# Minibinder variants against a Strongyloididae BIR domain protein

The target is a baculoviral inhibition of apoptosis protein repeat (BIR) domain-containing protein from Strongyloididae.

Target sequence: MMTMKSFADLANLSSFTDHEVTDLLLTINRLKTFKGWPFDNIQNAKCTSFELARSGFYMTSNEENAPSAKCMCCLKDLTWEEEDIPLDEHLRIMPHCRLANLISEKKEIDMTVRDTIGILSMREVSMAVNKQLDQDVSMIRSALKYNDELVTKTLRNIA

Starting binder: MSEQNETLVLEMSEEEIQEVAAELSDELQEKMNGYISDKMATADLSEKEKRLLRARAAEKYKPA

Predicted complex (target, then binder):
């Protein structure tokens, strides 16, 4: 029995027709999520809700001290500053994000159905990778905590 | 009404969709350690935790 599924097993075709997901393929729908984005109130700010939406992001937090937005494709959730240039930061941090690269290459209206499948496929892989990473981090942290407790108990027993 | 939702109709067959998806999956499996490293760069992890996570990921996502 394999412990790691192939991408064909991970590609849930029903998600490719789920309009809660596919709506996020379009800038206008991502833009609708930026309710109360703090940098829209700052003249000449570069990190506007429109620039974020155009660069593949939807809003995850509008807190003024740590406003955040997440890519619908690579699922990277970032905290933003008013002078950030969204597409530049997207490509710098996640250079293999298929959506970021497509946006840098062509206009949204020129994206093909094959481009769309690539974006949705990358999203499915990103979800699976994120789930596995969360599990591994949790496991490692528990093991380290247990080891620290054993070392501390052992040192206290040395008299 | 101000809502301008567009629905994209997929014109590819199920086999074509799976072929594109398989190609992308192969690419990501080859670069998985790089993706994990990128995601860890912003995580609140100690250096010991990062080292252990990299070692575990290397066992799971061995490069070709």

All structures and binding effects here are model predictions, and experiments could show something different.

## Design 1: L53Y

The starting binder is the first reference. Its Leu53, in helix 3, lies against target Asp136, Val137 and Ile140. With L53Y, predicted affinity is flat.

The tyrosine keeps target Asp136 and Ile140 and trades Val137 for Leu133. This surface seems to accept either hydrophobic shape, and leucine stays.

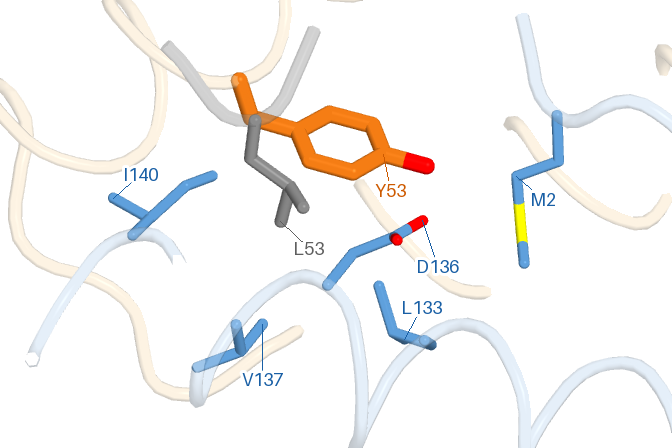
L53Y, with the old side chain in gray, the new one in orange, and target residues including Leu133, Asp136, Val137 and Ile140 in blue. Here and below, any dashes link polar atoms that lie close in one sampled model; the description keeps to bonds found in a majority of the models.

## Design 2: I17N

Binder Ile17, in helix 2, rests on target Phe16. If I17N goes in, the target is predicted to find the binder a looser partner.

The model cannot place this variant reliably, so there are no new contacts to read. A polar amide is probably a poor substitute for hydrocarbon against an aromatic ring. The reference keeps Ile17.

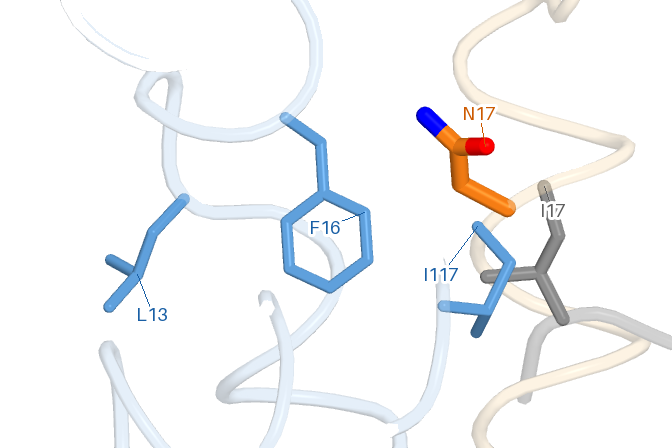
I17N beside target Leu13, Phe16 and Ile117.

## Design 3: E6I

Glu6, in the binder's first helix, only grazes target Asp23 and Leu26. After E6I, the binder shows a predicted gain in affinity and becomes the reference.

Ile6 settles against target Leu25 and Leu26, while binder Met1 gains a backbone hydrogen bond with target Met111. The mutation likely helps by giving the leucines a nonpolar neighbor and removing a negative charge near an aspartate.

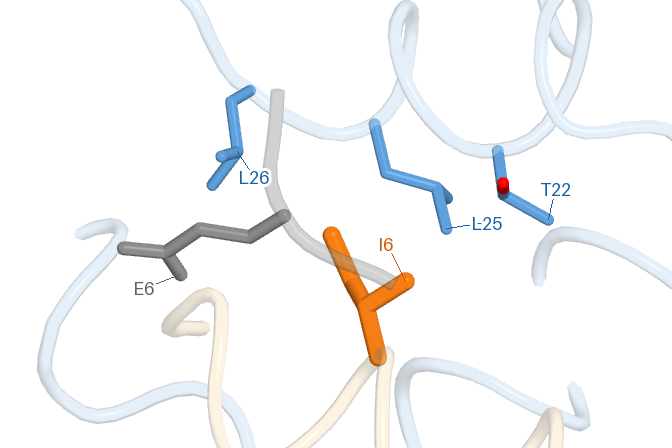
E6I near target Thr22, Leu25 and Leu26, with the old binder overlaid on the new pose.

## Design 4: K31Q

Binder Lys31, in helix 2, makes marginal contact with target His96. For K31Q, predicted affinity is up, and the mutation is carried forward.

Gln31 hydrogen-bonds to target Arg98 and packs against it and Met122. A neutral amide plausibly suits the arginine better than another positive charge does. Nearby contacts shift too, with binder Tyr35 moving its hydrogen bond from target Ser126 to Asn130.

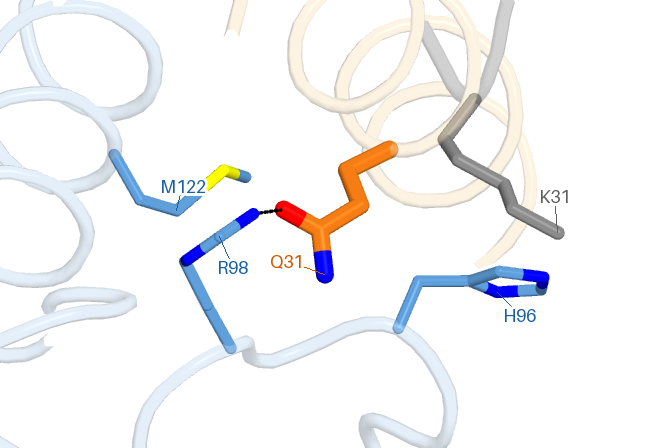
K31Q with target His96, Arg98 and Met122.

## Design 5: D44W

Binder Asp44, in the loop between helices 2 and 3, hydrogen-bonds through its backbone to target Arg141. With D44W built in, the target is expected to hold the binder more loosely, so Asp44 stays.

The backbone bond survives, and the contacts do not explain the loss. Possibly an exposed tryptophan suits the loop poorly, or the negative charge is useful near the arginine.

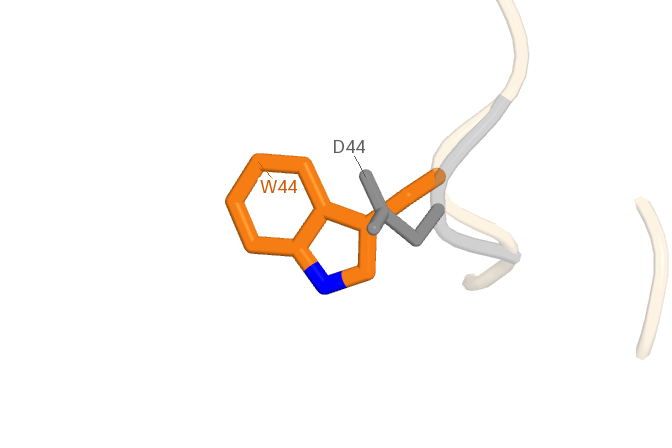
D44W, with no target residue close enough to be drawn.

## Design 6: V9I

In helix 1, binder Val9 sits against target Thr116 and Ile117. After V9I, computed affinity is on a par with the reference.

Ile9 holds those contacts and also reaches target Val113. Valine apparently covers the patch well enough already, and it is retained.

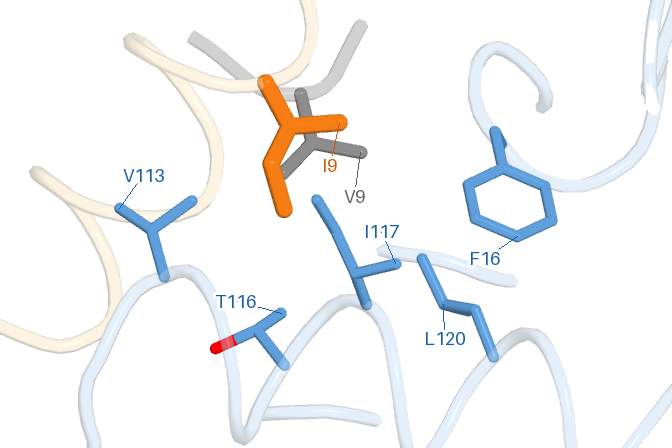
V9I among target Phe16, Val113, Thr116, Ile117 and Leu120.

## Design 7: Q29D

Binder Gln29, in helix 2, touches target Met4 and hydrogen-bonds to its backbone. The affinity prediction for Q29D comes back flat.

Asp29 instead contacts target Ser6 and bonds to the backbone of Phe7. This looks like an even exchange along the target's N-terminal stretch, and the reference stands.

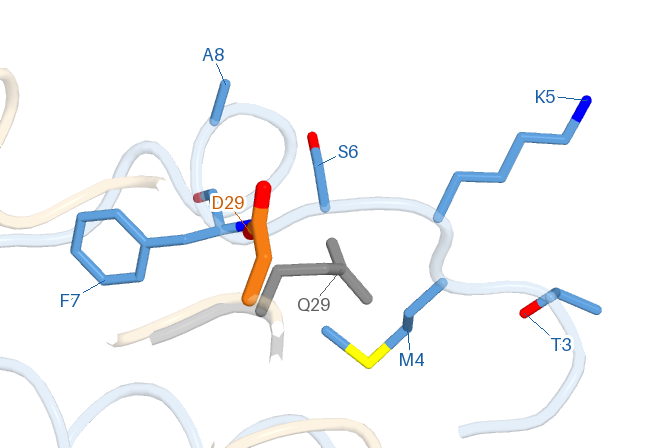
Q29D alongside target Met4, Lys5, Ser6 and Phe7.

## Design 8: N5Q

Binder Asn5, in helix 1, hydrogen-bonds to the backbone of target Met111 and leans on Val113. Put in N5Q, and the modelled partnership is about as tight as before.

Gln5 makes the same contacts, suggesting that either amide can reach. The mutation is not kept.

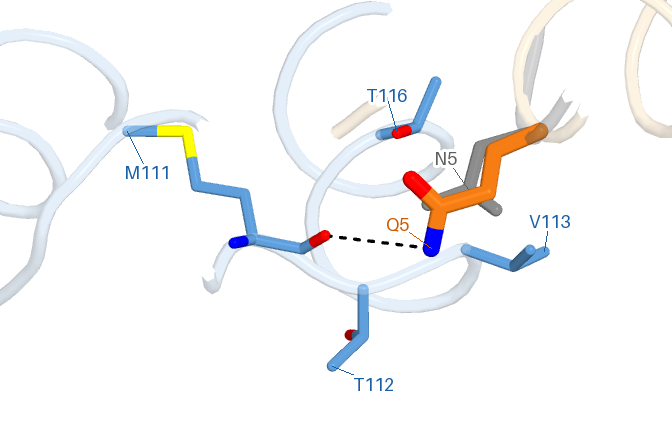
N5Q next to target Met111, Thr112, Val113 and Thr116.

## Design 9: A21I

Ala21, in the binder's second helix, contacts target Phe7. After A21I, the binder gains predicted affinity over the reference and replaces it.

Ile21 meets the same phenylalanine, probably burying more of its ring than a methyl group can. Elsewhere, binder Leu8 picks up target Val113, while binder Gln29 loses its bond to the backbone of target Met4.

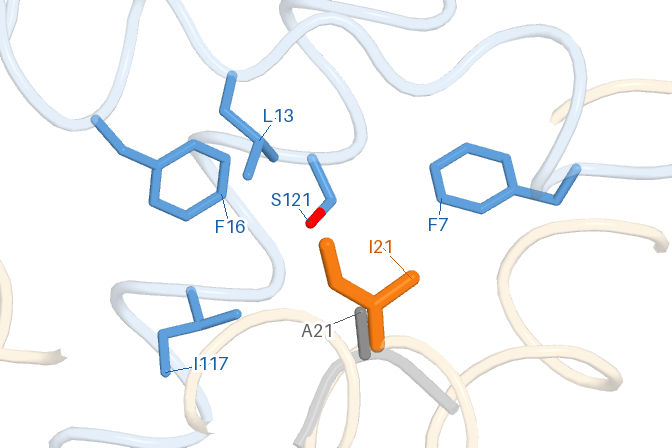
A21I with target Phe7, Leu13, Phe16 and Ile117.

## Design 10: Q29I

In the current reference, binder Gln29 only brushes target Met4, Lys5 and Phe7. Q29I leaves predicted affinity level and is not adopted.

Ile29 packs against target Phe7, while the salt bridge from binder Glu23 to target Arg114 drops out. Since both aspartate and isoleucine match glutamine, side-chain chemistry seems to matter little here.

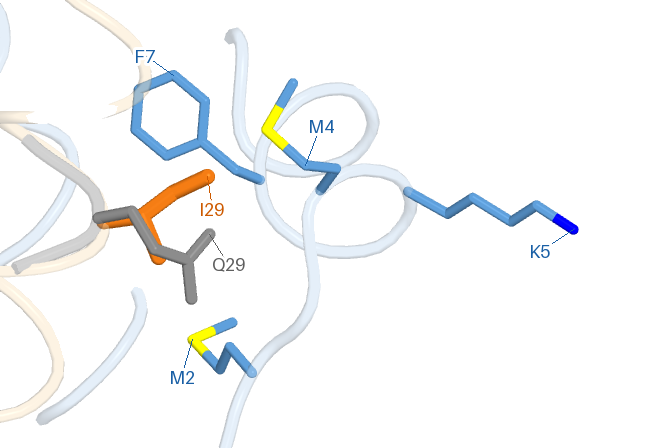
Q29I near target Met2, Met4, Lys5 and Phe7.

## Design 11: I6Y

Back in helix 1, binder Ile6 lies on target Leu25 and Leu26. If I6Y is introduced, the target is predicted to get a looser partner.

Tyr6 keeps the leucines, adds target Thr22 and hydrogen-bonds to Asp23. However, binder Met1 loses its backbone bonds with target Ile109 and Met111. The ring may displace the binder's N-terminus, costing more than its local contacts repay. Ile6 stays.

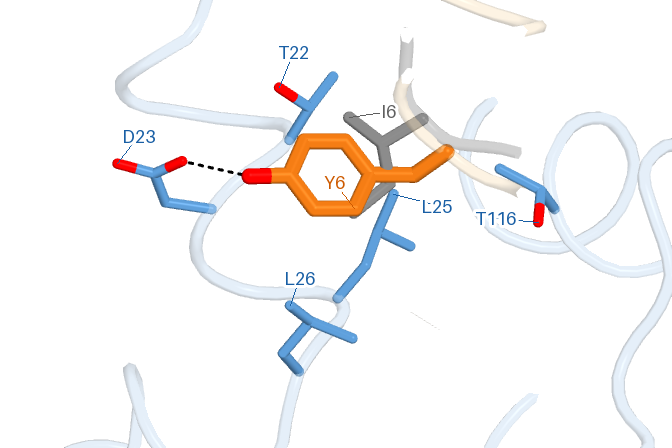
I6Y beside target Thr22, Asp23, Leu25 and Leu26.

## Design 12: Y61D

Tyr61, in the binder's C-terminal loop, touches target Thr3. After Y61D, modelled affinity roughly matches the reference, which is unchanged.

Asp61 only skims target Thr3 and Lys5. Losing the ring has little effect, so its packing is probably peripheral.

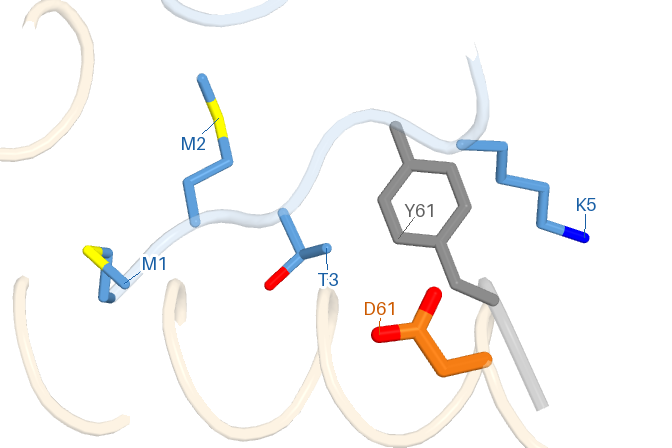
Y61D with target Met1, Met2, Thr3 and Lys5.

## Design 13: Q31Y

Binder Gln31, in helix 2, bonds to target Arg98 and also contacts Met122. For Q31Y, the computed affinity reads flat, and glutamine remains.

Tyr31 spreads across target His96, Cys97, Arg98, Met122 and Val125, hydrogen-bonding to Ser126 instead of Arg98. The wider footprint may simply offset the lost bond. It is also possible that the main benefit of either residue is avoiding lysine's charge.

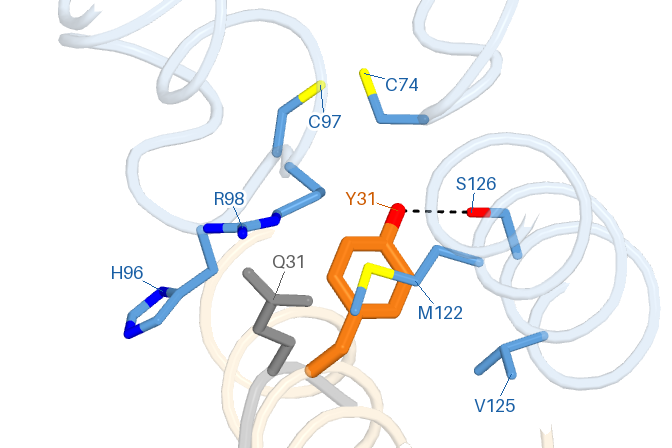
Q31Y amid target His96, Arg98, Met122, Val125 and Ser126.

## Design 14: Y35H

Binder Tyr35, in helix 2, contacts target Cys74, Met94, Met122, Ser126 and Val129, with hydrogen bonds to Asn130 and the Cys74 backbone. With Y35H, the target is expected to find an essentially unchanged partner.

His35 retains packing with target Cys74, Ser126 and Val129 but loses the hydrogen bonds. A ring in this spot may matter more than the hydroxyl. The reference keeps tyrosine.

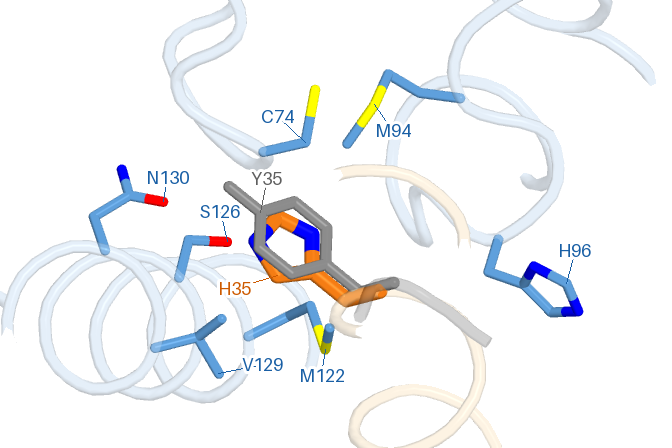
Y35H with target Cys74, Met94, Ser126, Val129 and Asn130.

## Design 15: M12F

Binder Met12, in the loop joining helices 1 and 2, rests against target Ile117. After M12F, the binder shows a large loss in predicted affinity, and the mutation is dropped.

Phe12 contacts target Val113, Thr116 and Ile117, but the binder's N-terminal contacts rearrange. Its Met1 leaves target Leu25, Glu108 and Ile109, its Gln4 meets target Lys32, and its Asn5 and Ile6 meet target Asn29. The rigid ring likely cannot fit where flexible methionine does without shifting helix 1.

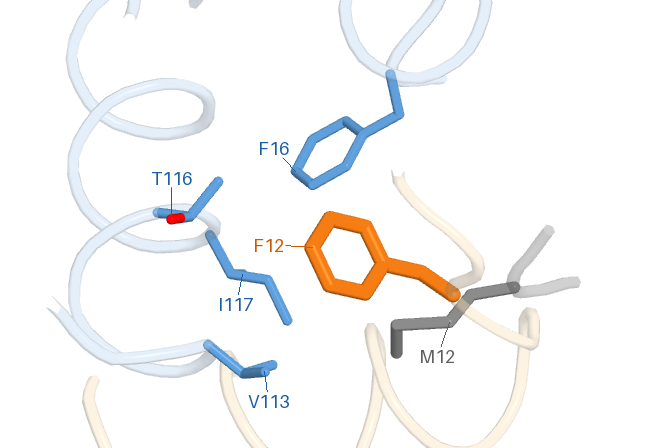
M12F against target Phe16, Val113, Thr116 and Ile117.

## Design 16: M40I

Binder Met40, late in helix 2, has only glancing contact with target Met2 and Leu133. With M40I, predicted affinity goes up, making this the reference.

Ile40 now packs against target Leu133, perhaps because its compact, branched side chain presents a steadier surface. Other contacts shift and may contribute: binder Val20 gains target Arg114, and binder Thr42 gains target Ile93.

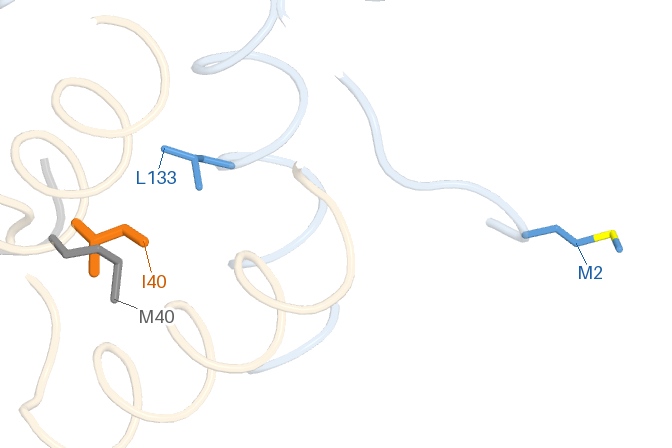
M40I near target Met2 and Leu133.

## Design 17: E23K

Binder Glu23, in helix 2, hardly reaches target Arg114. If E23K is added, the target is predicted to bind about as well as before.

Lys23 has no consistent target contact, and binder Val20 loses its packing with target Arg114. Tolerance of a charge reversal suggests that this position contributes little. Glu23 stays.

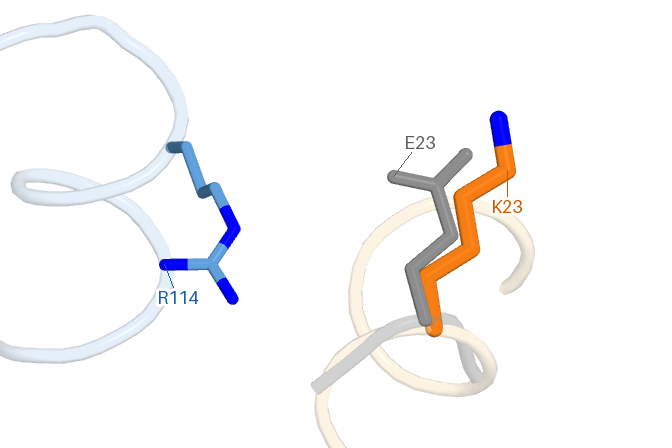
E23K and target Arg114.

## The best design and what the target wants

Design 16 ranks highest. It carries E6I, K31Q, A21I and M40I, and is predicted to bind far better than the start.

Final sequence: MSEQNITLVLEMSEEEIQEVIAELSDELQEQMNGYISDKIATADLSEKEKRLLRARAAEKYKPA

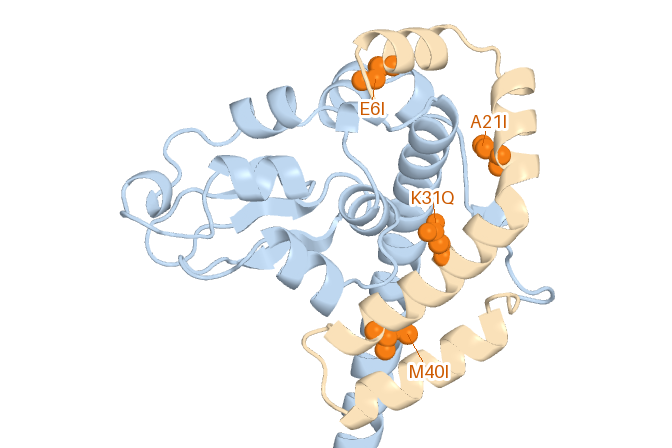
The final complex, with the target in pale blue, the binder in pale orange and the side chains that differ from the start as orange spheres.

The predictions favor aliphatic side chains on the target's hydrophobic patches. Isoleucine suits binder position 6 against target Leu25 and Leu26, position 17 against Phe16, position 21 against Phe7 and position 40 against Leu133. They also favor flexible methionine at binder position 12 and an uncharged hydrogen-bonding residue, glutamine or tyrosine, at 31 beside target Arg98.

The modelled interface also rests on a ring at binder position 35, leucine or tyrosine at 53, and the backbone bonds of binder Met1. Salt bridges link binder Glu49 to target Arg141 and binder Arg56 and Lys60 to target Asp136, though no mutation tests them. Binder positions 23, 29 and 61 tolerate very different side chains, while 5 and 9 accept conservative swaps.

The predictions argue against glutamate at binder position 6, asparagine at 17, lysine at 31 and tryptophan at 44. They also disfavor the aromatics tried at 6 and especially 12, which add local contacts while the binder's N-terminus loses backbone bonds to the target.